Interviewer: The target is an AIM24 family protein from Terriglobia: MKLRLQGNSLRLRLTRSEVVQLDGHGSVEEAASFGSGGRLTYRIHSRTGTEPLHADFSGGAITVLVPTETVRVWASGDEVGLYAQDGALRIAIEKDFRCLTRAGEEPDAYPHPTE

The starting antibody Fv is: VH: EVQLVESGGGLVQPGGSLRLSCAASGFKFLIANFHWVRQAPGKGLEWIGEIEPGMEITNVHEKFKDRFTISVDKAKNSAYLQMNSLRAEDTAVYYCTRSYSNDEDEGIFDVWGQGTLVTVSS VL: DIQLTQSPSSLSASVGDRVTITCRASESLINNGINNLQWYQQKPGKAPKLLIYAASNLQSGVPSRFSGSGSGTDFTLTISSLQPEDFATYYCQQKSEYVTFGQGTKLEIK

Here is the predicted structure of the unmutated complex.
């Protein structure tokens, strides 16, 4: 799972297996461990209801909440991503597709749109 | 099949405004970032800016930022260039082009529209 | 802005010639091990057409007589055997925070 932060924009990109895990198990998570310092966790968690995408940062964790039905429709469909404006924060959850410049290096990526 | 079509060019007086449209077809709109590039008569290519349609994040060159705005309508699969306070030096053919939305392939412009001519003249 | 300088600004060549066009960047174009340098062909009255992406990758549908090479700040477009339809202007292009193009190289056939 890839994390990108740029100002007030938060983007998570999921491989095929990670989309399957989120849809099937209701969560997907990854962490980075820093030297003698802390640990950054970033995760997506599905929830009941119809609330838009929401993100929280607490306890060294970025958590994005997504409706379960939204994940199910997205995981089985062909749309690239899910998007929301959460106050000042722009949120994207996207399928990670193969790049042209590193062809064959990403076996768990979605096909490039030109394939 | 995969196609970008610009429209909205024409003759405008200095100080005037014009909105250009870029209609996309033959691909899922959200796979791409959209860019505006212009070319003055007999001159080279000049990049104006870009938008990613998913989060509607724009990046407009500092040179144009105070007069030009880029937007999208996801329902119409279209990107727009709003040009205000037009000057004679803005006379050019305006192209829409796409790149892919993944970071590794940014800046690869594989599909271009035919261009639309903007003439700024009294 | 990253400046791209092409050489020569124009040249004349005969059908069958090997043609070389250079592009020099004001700073390195390497990002995550990838050279972010594209080459385009533009014929009069037409939109640019992508030839080469990431310095050396041939775009689908582009004839194999076109090739790209180089790394960092120095890049080359080569046409191995010039054809009559290769009469055009050629541009290099990069993407960093902003996009910039080279000033162009006009290729004329003798």
């Amino acid at each position: 799972m890839k994390l990108r932060l740029q100002g007030n924009s938060l983007r998570l990109r999921l491989t095929r297996s990670e989309v399957v895990q989120l849809d099937g198990h209701g969560s997907v998570e990854e962490a980075a461990s820093f030297g003698s310092g802390g640990r950054l966790t970033y995760r997506i968690h599905s929830r009941t209801g119809t609330e838009p995408l929401h993100a929280d940062f607490s306890g060294g964790a970025i958590t994005v909440l997504v409706p379960t039905e939204t994940v199910r429709v997205w995981a089985s469909g062909d749309e690239v991503g899910l998007y929301a404006q959460d106050g000042a924060l722009r949120i994207a959850i996207e399928k990670d597709f193969r790049c042209l410049t590193r062809a064959g290096e990403e076996p768990d990526a979605y096909p490039h749109p030109t394939e | 099949e995969v196609q970008l079509v610009e429209s909205g060019g024409g003759l405008v007086q200095p100080g005037g405004s014009l909105r250009l449209s870029c209609a996309a077809s033959g691909f899922k709109f959200l796979i791409a970032n959209f860019h505006w590039v212009r070319q003055a008569p007999g001159k080279g290519l000049e990049w104006i800016g870009e938008i990613e349609p998913g989060m509607e994040i724009t990046n407009v060159h500092e040179k144009f930022k105070d007069r030009f705005t880029i937007s999208v309508d996801k329902a119409k699969n279209s990107a727009y260039l709003q040009m205000n306070s037009l000057r004679a030096e803005d006379t050019a053919v305006y192209y829409c082009t796409r790149s892919y939305s993944n970071d590794e392939d940014e800046g690869i412009f594989d599909v271009w529209g035919q261009g639309t001519l903007v003439t700024v003249s009294s | 802005d990253i400046q791209l300088t092409q050489s020569p600004s124009s040249l004349s060549a005969s059908v069958g010639d090997r043609v070389t066009i250079t592009c020099r960047a004001s700073e390195s174009l390497i990002n995550n091990g990838i050279n972010n340098l594209q080459w385009y062909q533009q014929k009069p009255g037409k939109a640019p057409k992508l030839l080469i992406y990431a310095a050396s990758n041939l775009q689908s549908g582009v004839p194999s007589r076109f090739s790209g090479s180089g790394s960092g700040t120095d890049f080359t477009l080569t046409i191995s055997s010039l054809q009559p339809e290769d009469f055009a202007t050629y541009y290099c292009q990069q993407k960093s925070e902003y996009v910039t193009f080279g000033q162009g190289t006009k290729l004329e056939i003798k």

Where do they meet?

Designer: The site spans strands rich in arginine, including Arg4, Arg11, Arg13 and Arg90, and loops around Asp78, Phe97 to Arg102, and His112 to Thr114. Antibody residues are marked heavy or light, and the rest are the target's, with each chain numbered sequentially. All structures and binding effects here are computed, not measured.

Interviewer: What does heavy Tyr100→Ser do?

Designer: This CDR-H3 tyrosine lies against the target's Phe97, Leu100, His112, Pro113 and Thr114. The mutant is a poorer predicted binder than the start, our baseline. Serine only grazes His112, and heavy Asp103 loses its salt bridges. The small side chain probably cannot cover the surface the ring does.

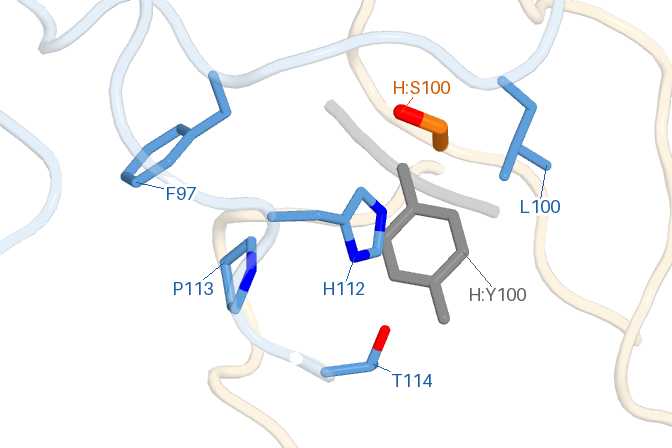
Heavy Tyr100→Ser near target Phe97, His112 and Pro113, with the old side chain gray, the new one orange and target residues blue. Here and below, any dashes link polar atoms that lie close in one sampled model; the text goes by what most predictions agree on, which may be fewer bonds.

Interviewer: And light Asn32→Glu?

Designer: The asparagine, in CDR-L1, hydrogen-bonds to Arg102 through its backbone. Predicted binding is about the same, so the baseline stays. Glutamate keeps that bond but forms no salt bridge, suggesting that its charge goes unused.

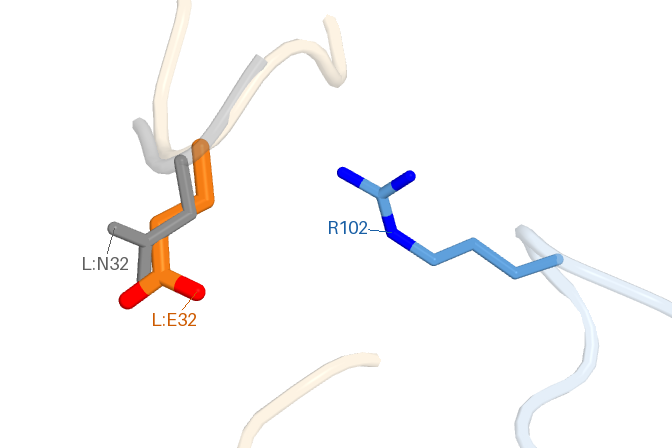
Light Asn32→Glu beside target Arg102.

Interviewer: What about heavy Lys28→Gln + heavy Asp103→Pro?

Designer: The CDR-H1 lysine forms a salt bridge with Asp78, and the CDR-H3 aspartate with Arg4 and Arg13. Together the mutations give a poorer predicted binder. Glutamine rests against Val80, while proline hardly reaches the arginines. Losing either charge pairing could be responsible.

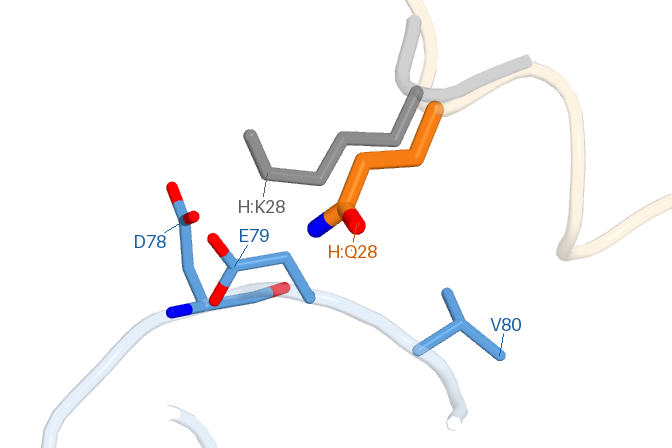
Heavy Lys28→Gln with target Asp78, Glu79 and Val80.

Interviewer: How about heavy Tyr100→Leu + heavy Asn102→His?

Designer: Both original residues touch Phe97, and the tyrosine extends to Pro113 and Thr114. This is a poorer predicted binder. Leucine keeps only the target's Leu100 and His112, histidine meets Cys99, and heavy Asp105 loses its hydrogen bond to His112. Reduced packing is a plausible cause, though the histidine may contribute.

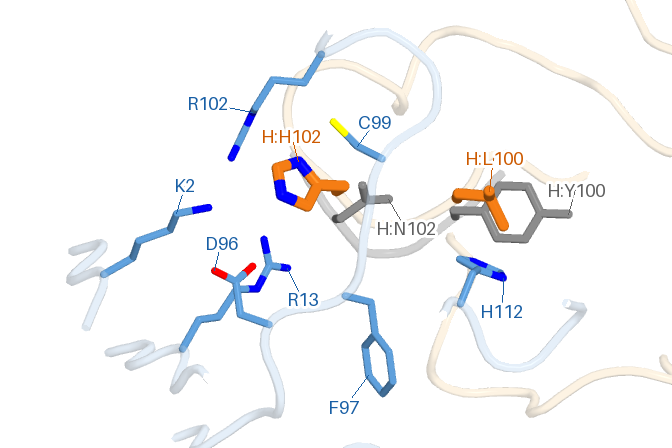
Heavy Tyr100→Leu + heavy Asn102→His near target Phe97, Cys99 and His112.

Interviewer: What happens with heavy Lys28→Gly + heavy Leu30→Ser?

Designer: In CDR-H1, the lysine pairs with Asp78 and the leucine leans on Tyr83. The result is a poorer predicted binder. Glycine makes no lasting contact and serine merely brushes Tyr83, so the loop appears to give up both charge attraction and hydrophobic contact.

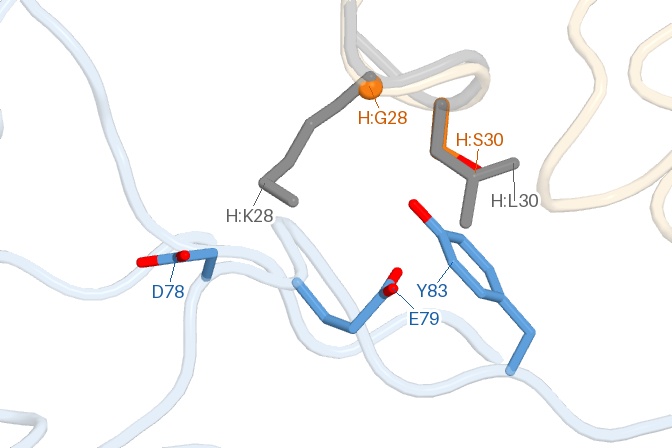
Heavy Lys28→Gly + heavy Leu30→Ser with target Asp78, Glu79 and Tyr83.

Interviewer: And heavy Asp103→Ser + heavy Asp105→Trp?

Designer: Heavy Asp103 pairs with Arg4 and Arg13, while heavy Asp105 hydrogen-bonds to the target's His112 and the backbone of Leu100 and Thr101. This mutant is a far poorer predicted binder. Serine scarcely contacts Arg13, and tryptophan lies against Cys99, Leu100 and His112 without those hydrogen bonds. Bulk seems a poor substitute for polar interactions here, though the two effects can't be separated.

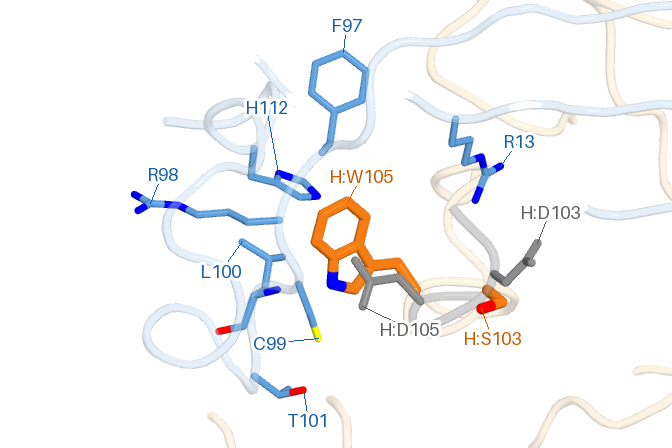
Heavy Asp103→Ser + heavy Asp105→Trp near target Arg13, Leu100, Thr101 and His112.

Interviewer: What does heavy Met55→Leu do?

Designer: This CDR-H2 methionine lies across the strands, touching Ser9, Arg11, Tyr83, Arg90, Ile91 and Ala92. Leucine makes a better predicted binder, which becomes the baseline. It keeps contact with Arg90, Ile91 and Ala92, and its backbone still bonds to Arg90. Nearby, heavy Glu52 switches from Arg11 to Arg4, and heavy Ile57 from Arg90 to Gln6. The contacts don't clearly explain the gain, but a less flexible hydrophobic side chain may cost less to hold in place.

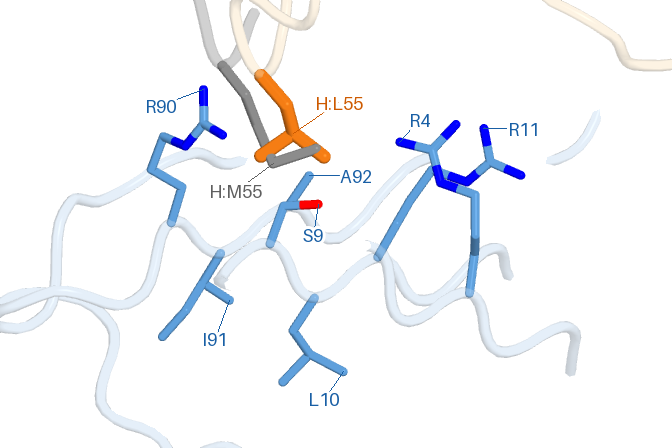
Heavy Met55→Leu with target Arg11, Arg90, Ile91 and Ala92.

Interviewer: What about heavy Lys28→Gly alone?

Designer: The lysine still pairs with Asp78 in this baseline. Removing it leaves a poorer predicted binder. Glycine has no stable contact and nothing else shifts, which points to the salt bridge, although added loop flexibility could also matter.

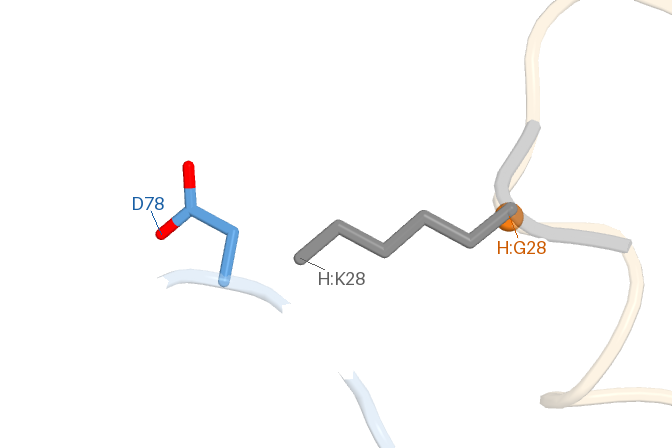
Heavy Lys28→Gly beside target Asp78.

Interviewer: And light Asn32→Gly?

Designer: The asparagine's contact is its backbone bond to Arg102. The mutant is a comparable predicted binder and isn't kept. Glycine makes the same bond, as glutamate does, so the side chain seems to matter little.

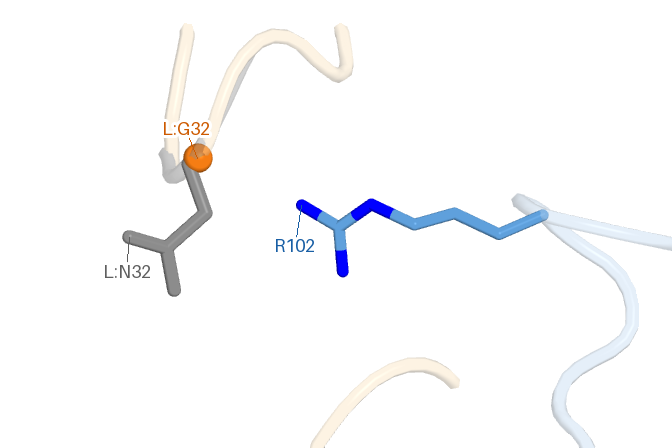
Light Asn32→Gly beside target Arg102.

Interviewer: How does heavy Tyr100→Phe + heavy Glu104→Asp fare?

Designer: The tyrosine covers its patch around His112, while the glutamate now touches Cys99 and pairs with Arg102. Predicted binding is essentially unchanged, and the baseline stands. Phenylalanine retains the ring's contacts except Phe97, and aspartate keeps the salt bridge. The hydroxyl looks dispensable, unless the two mutations offset each other.

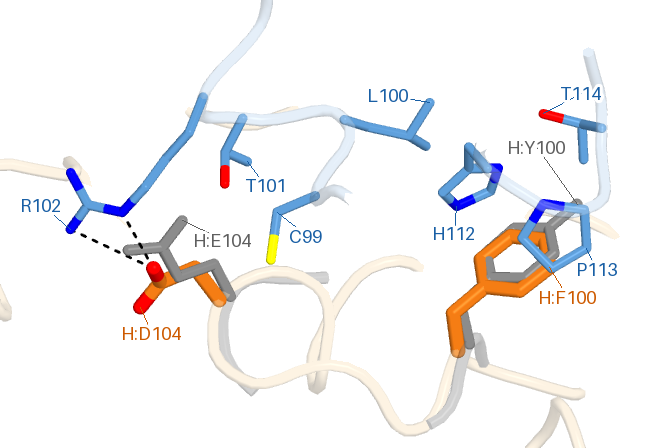
Heavy Tyr100→Phe + heavy Glu104→Asp near target Cys99, Arg102, His112 and Pro113.

Interviewer: What about heavy Leu30→Ile + heavy Ser101→Gln?

Designer: The leucine touches Val80 and Tyr83, and the CDR-H3 serine's backbone bonds to Arg13. The pair yields a far poorer predicted binder. Both replacements preserve those contacts, while heavy Tyr100 and heavy Asn102 stop resting against Phe97. CDR-H3 may be shifting, but the contacts don't account for so large a drop.

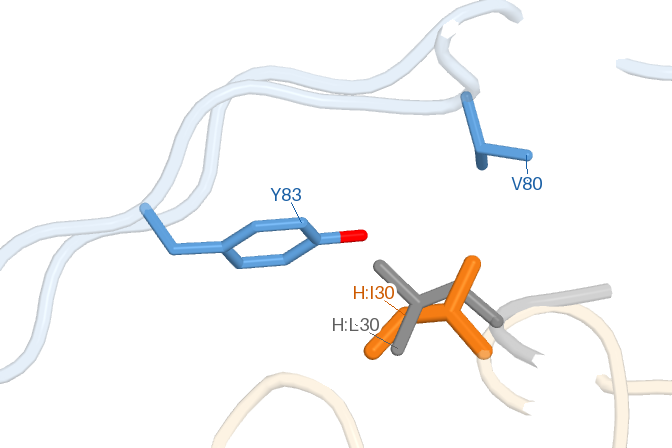
Heavy Leu30→Ile with target Val80 and Tyr83.

Interviewer: And heavy Asn102→Tyr + light Ile34→Phe?

Designer: The asparagine sits against Phe97 and Cys99, and the CDR-L1 isoleucine against Thr101 and Arg102. This one is a poorer predicted binder. Phenylalanine keeps the isoleucine's partners, and tyrosine reaches Arg13, Asp96, Phe97 and the Lys95 backbone. However, heavy Asp103 loses its salt bridges to Arg11 and Arg13, which may outweigh the added contact.

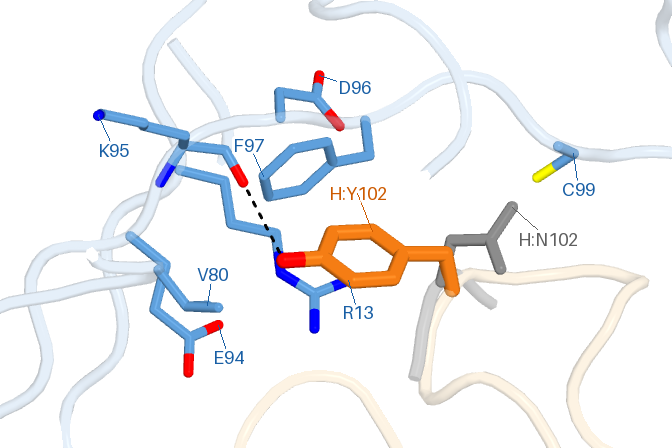
Heavy Asn102→Tyr near target Arg13, Lys95, Asp96 and Phe97.

Interviewer: What happens with heavy Leu30→Lys + heavy Ser101→Ala?

Designer: The leucine meets Val80 and Tyr83, and the serine bonds to Arg13. The mutant is a far poorer predicted binder. Those contacts survive, but heavy Tyr100 and heavy Asn102 again lose their packing against Phe97. A charge on a hydrophobic patch could be costly, yet that wouldn't explain the isoleucine and glutamine pair, so the cause remains unclear.

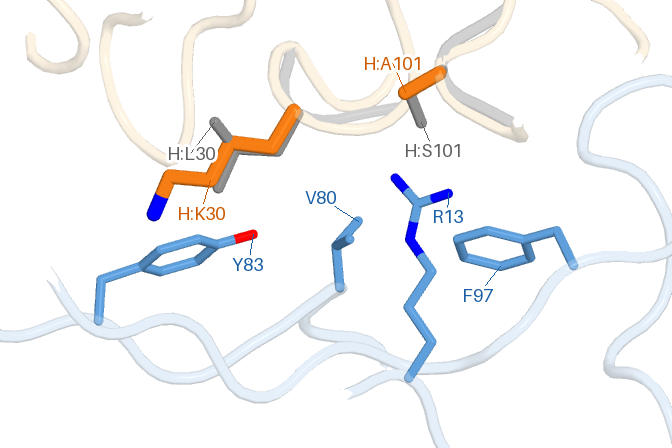
Heavy Leu30→Lys + heavy Ser101→Ala with target Arg13, Val80, Tyr83 and Phe97.

Interviewer: How about heavy Ile31→Phe + heavy Tyr100→Leu?

Designer: The CDR-H1 isoleucine touches Pro113, part of the tyrosine's patch. Changing both gives a poorer predicted binder. Phenylalanine adds Val80 and Phe97, but leucine misses Pro113 and Thr114, and heavy Asp105 loses its bond to His112. The other heavy Tyr100→Leu mutant shares these losses, suggesting that a ring is needed at that position.

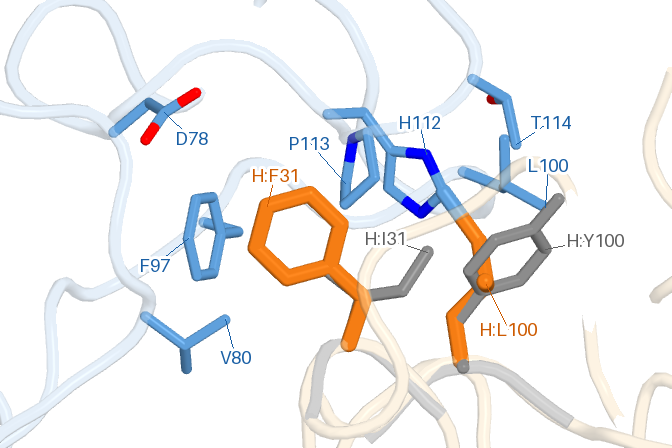
Heavy Ile31→Phe + heavy Tyr100→Leu near target Val80, Phe97, His112 and Pro113.

Interviewer: What does heavy Asp105→Glu do?

Designer: The aspartate nestles against the target's Cys99 and Leu100, bonding to the Leu100 backbone and His112. Glutamate gives a similar predicted binder and isn't carried forward. It reproduces those interactions, so either length of acid apparently serves.

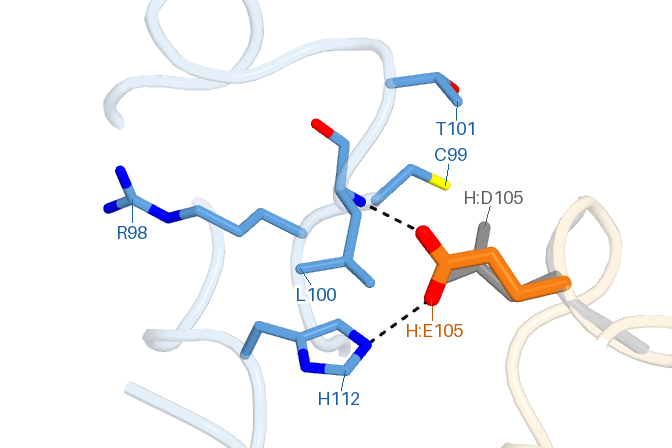
Heavy Asp105→Glu with target Cys99, Leu100 and His112.

Interviewer: And heavy Ser101→Asn + heavy Glu104→Asp?

Designer: The serine's backbone bonds to Arg13, and the glutamate touches Cys99 and pairs with Arg102. This mutant is a better predicted binder, and both mutations join the baseline. Those contacts persist, and aspartate also settles against Arg102. Heavy Asn102 gains a bond to the Arg98 backbone and heavy Asp103 a salt bridge to Lys2, though heavy Tyr100 leaves Phe97 and Leu100. The loop's polar contacts may fit better overall, but neither mutation appears alone, so neither can take the credit.

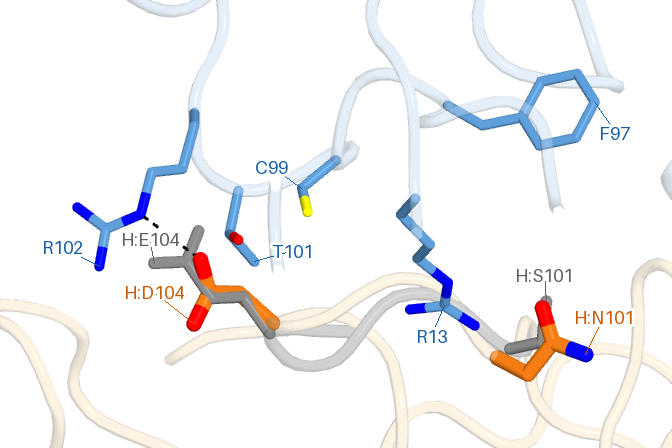
Heavy Ser101→Asn + heavy Glu104→Asp near target Arg13, Cys99 and Arg102.

Interviewer: Which design is best overall?

Designer: The one carrying heavy Met55→Leu + heavy Ser101→Asn + heavy Glu104→Asp. It is a better predicted binder than the start, with a confidently modelled interface. Its sequence is: VH: EVQLVESGGGLVQPGGSLRLSCAASGFKFLIANFHWVRQAPGKGLEWIGEIEPGLEITNVHEKFKDRFTISVDKAKNSAYLQMNSLRAEDTAVYYCTRSYNNDDDEGIFDVWGQGTLVTVSS VL: DIQLTQSPSSLSASVGDRVTITCRASESLINNGINNLQWYQQKPGKAPKLLIYAASNLQSGVPSRFSGSGSGTDFTLTISSLQPEDFATYYCQQKSEYVTFGQGTKLEIK

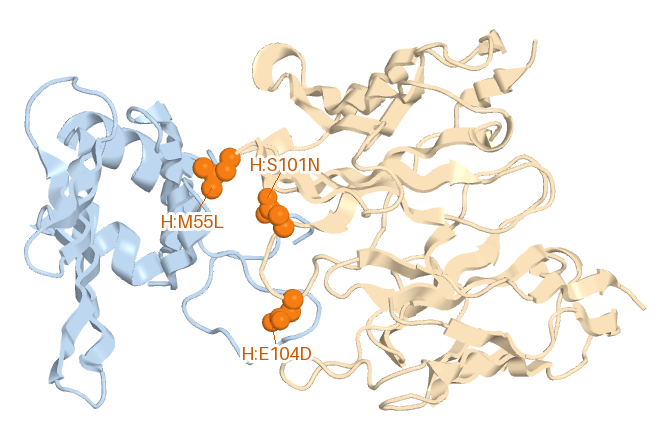
The whole final complex, with the target pale blue, the binder pale orange and side chains that differ from the start as orange spheres.

Interviewer: So what does this target want from a binder?

Designer: The predictions favor an acidic CDR-H3 with an aromatic anchor. That means tyrosine, or probably phenylalanine, at heavy 100 to reach His112, Pro113 and Thr114. Heavy Asp103 faces the basic strands, an acid at heavy 104 pairs with Arg102, and either acid at heavy 105 bonds to the Leu100 backbone and His112. Heavy Asn101 and heavy Asp104 are favored as a pair.

Outside that loop, they favor lysine at heavy 28 opposite Asp78, and leucine over methionine at heavy 55 against Arg90 to Ala92. Light 32 works through its backbone and tolerates both replacements.

They argue against removing the ring at heavy 100, stripping charged partners, or adding bulk at the expense of salt bridges and hydrogen bonds. Heavy Leu30 is safest left against Val80 and Tyr83: every mutant that changes it is a poorer predicted binder, although each also carries another mutation.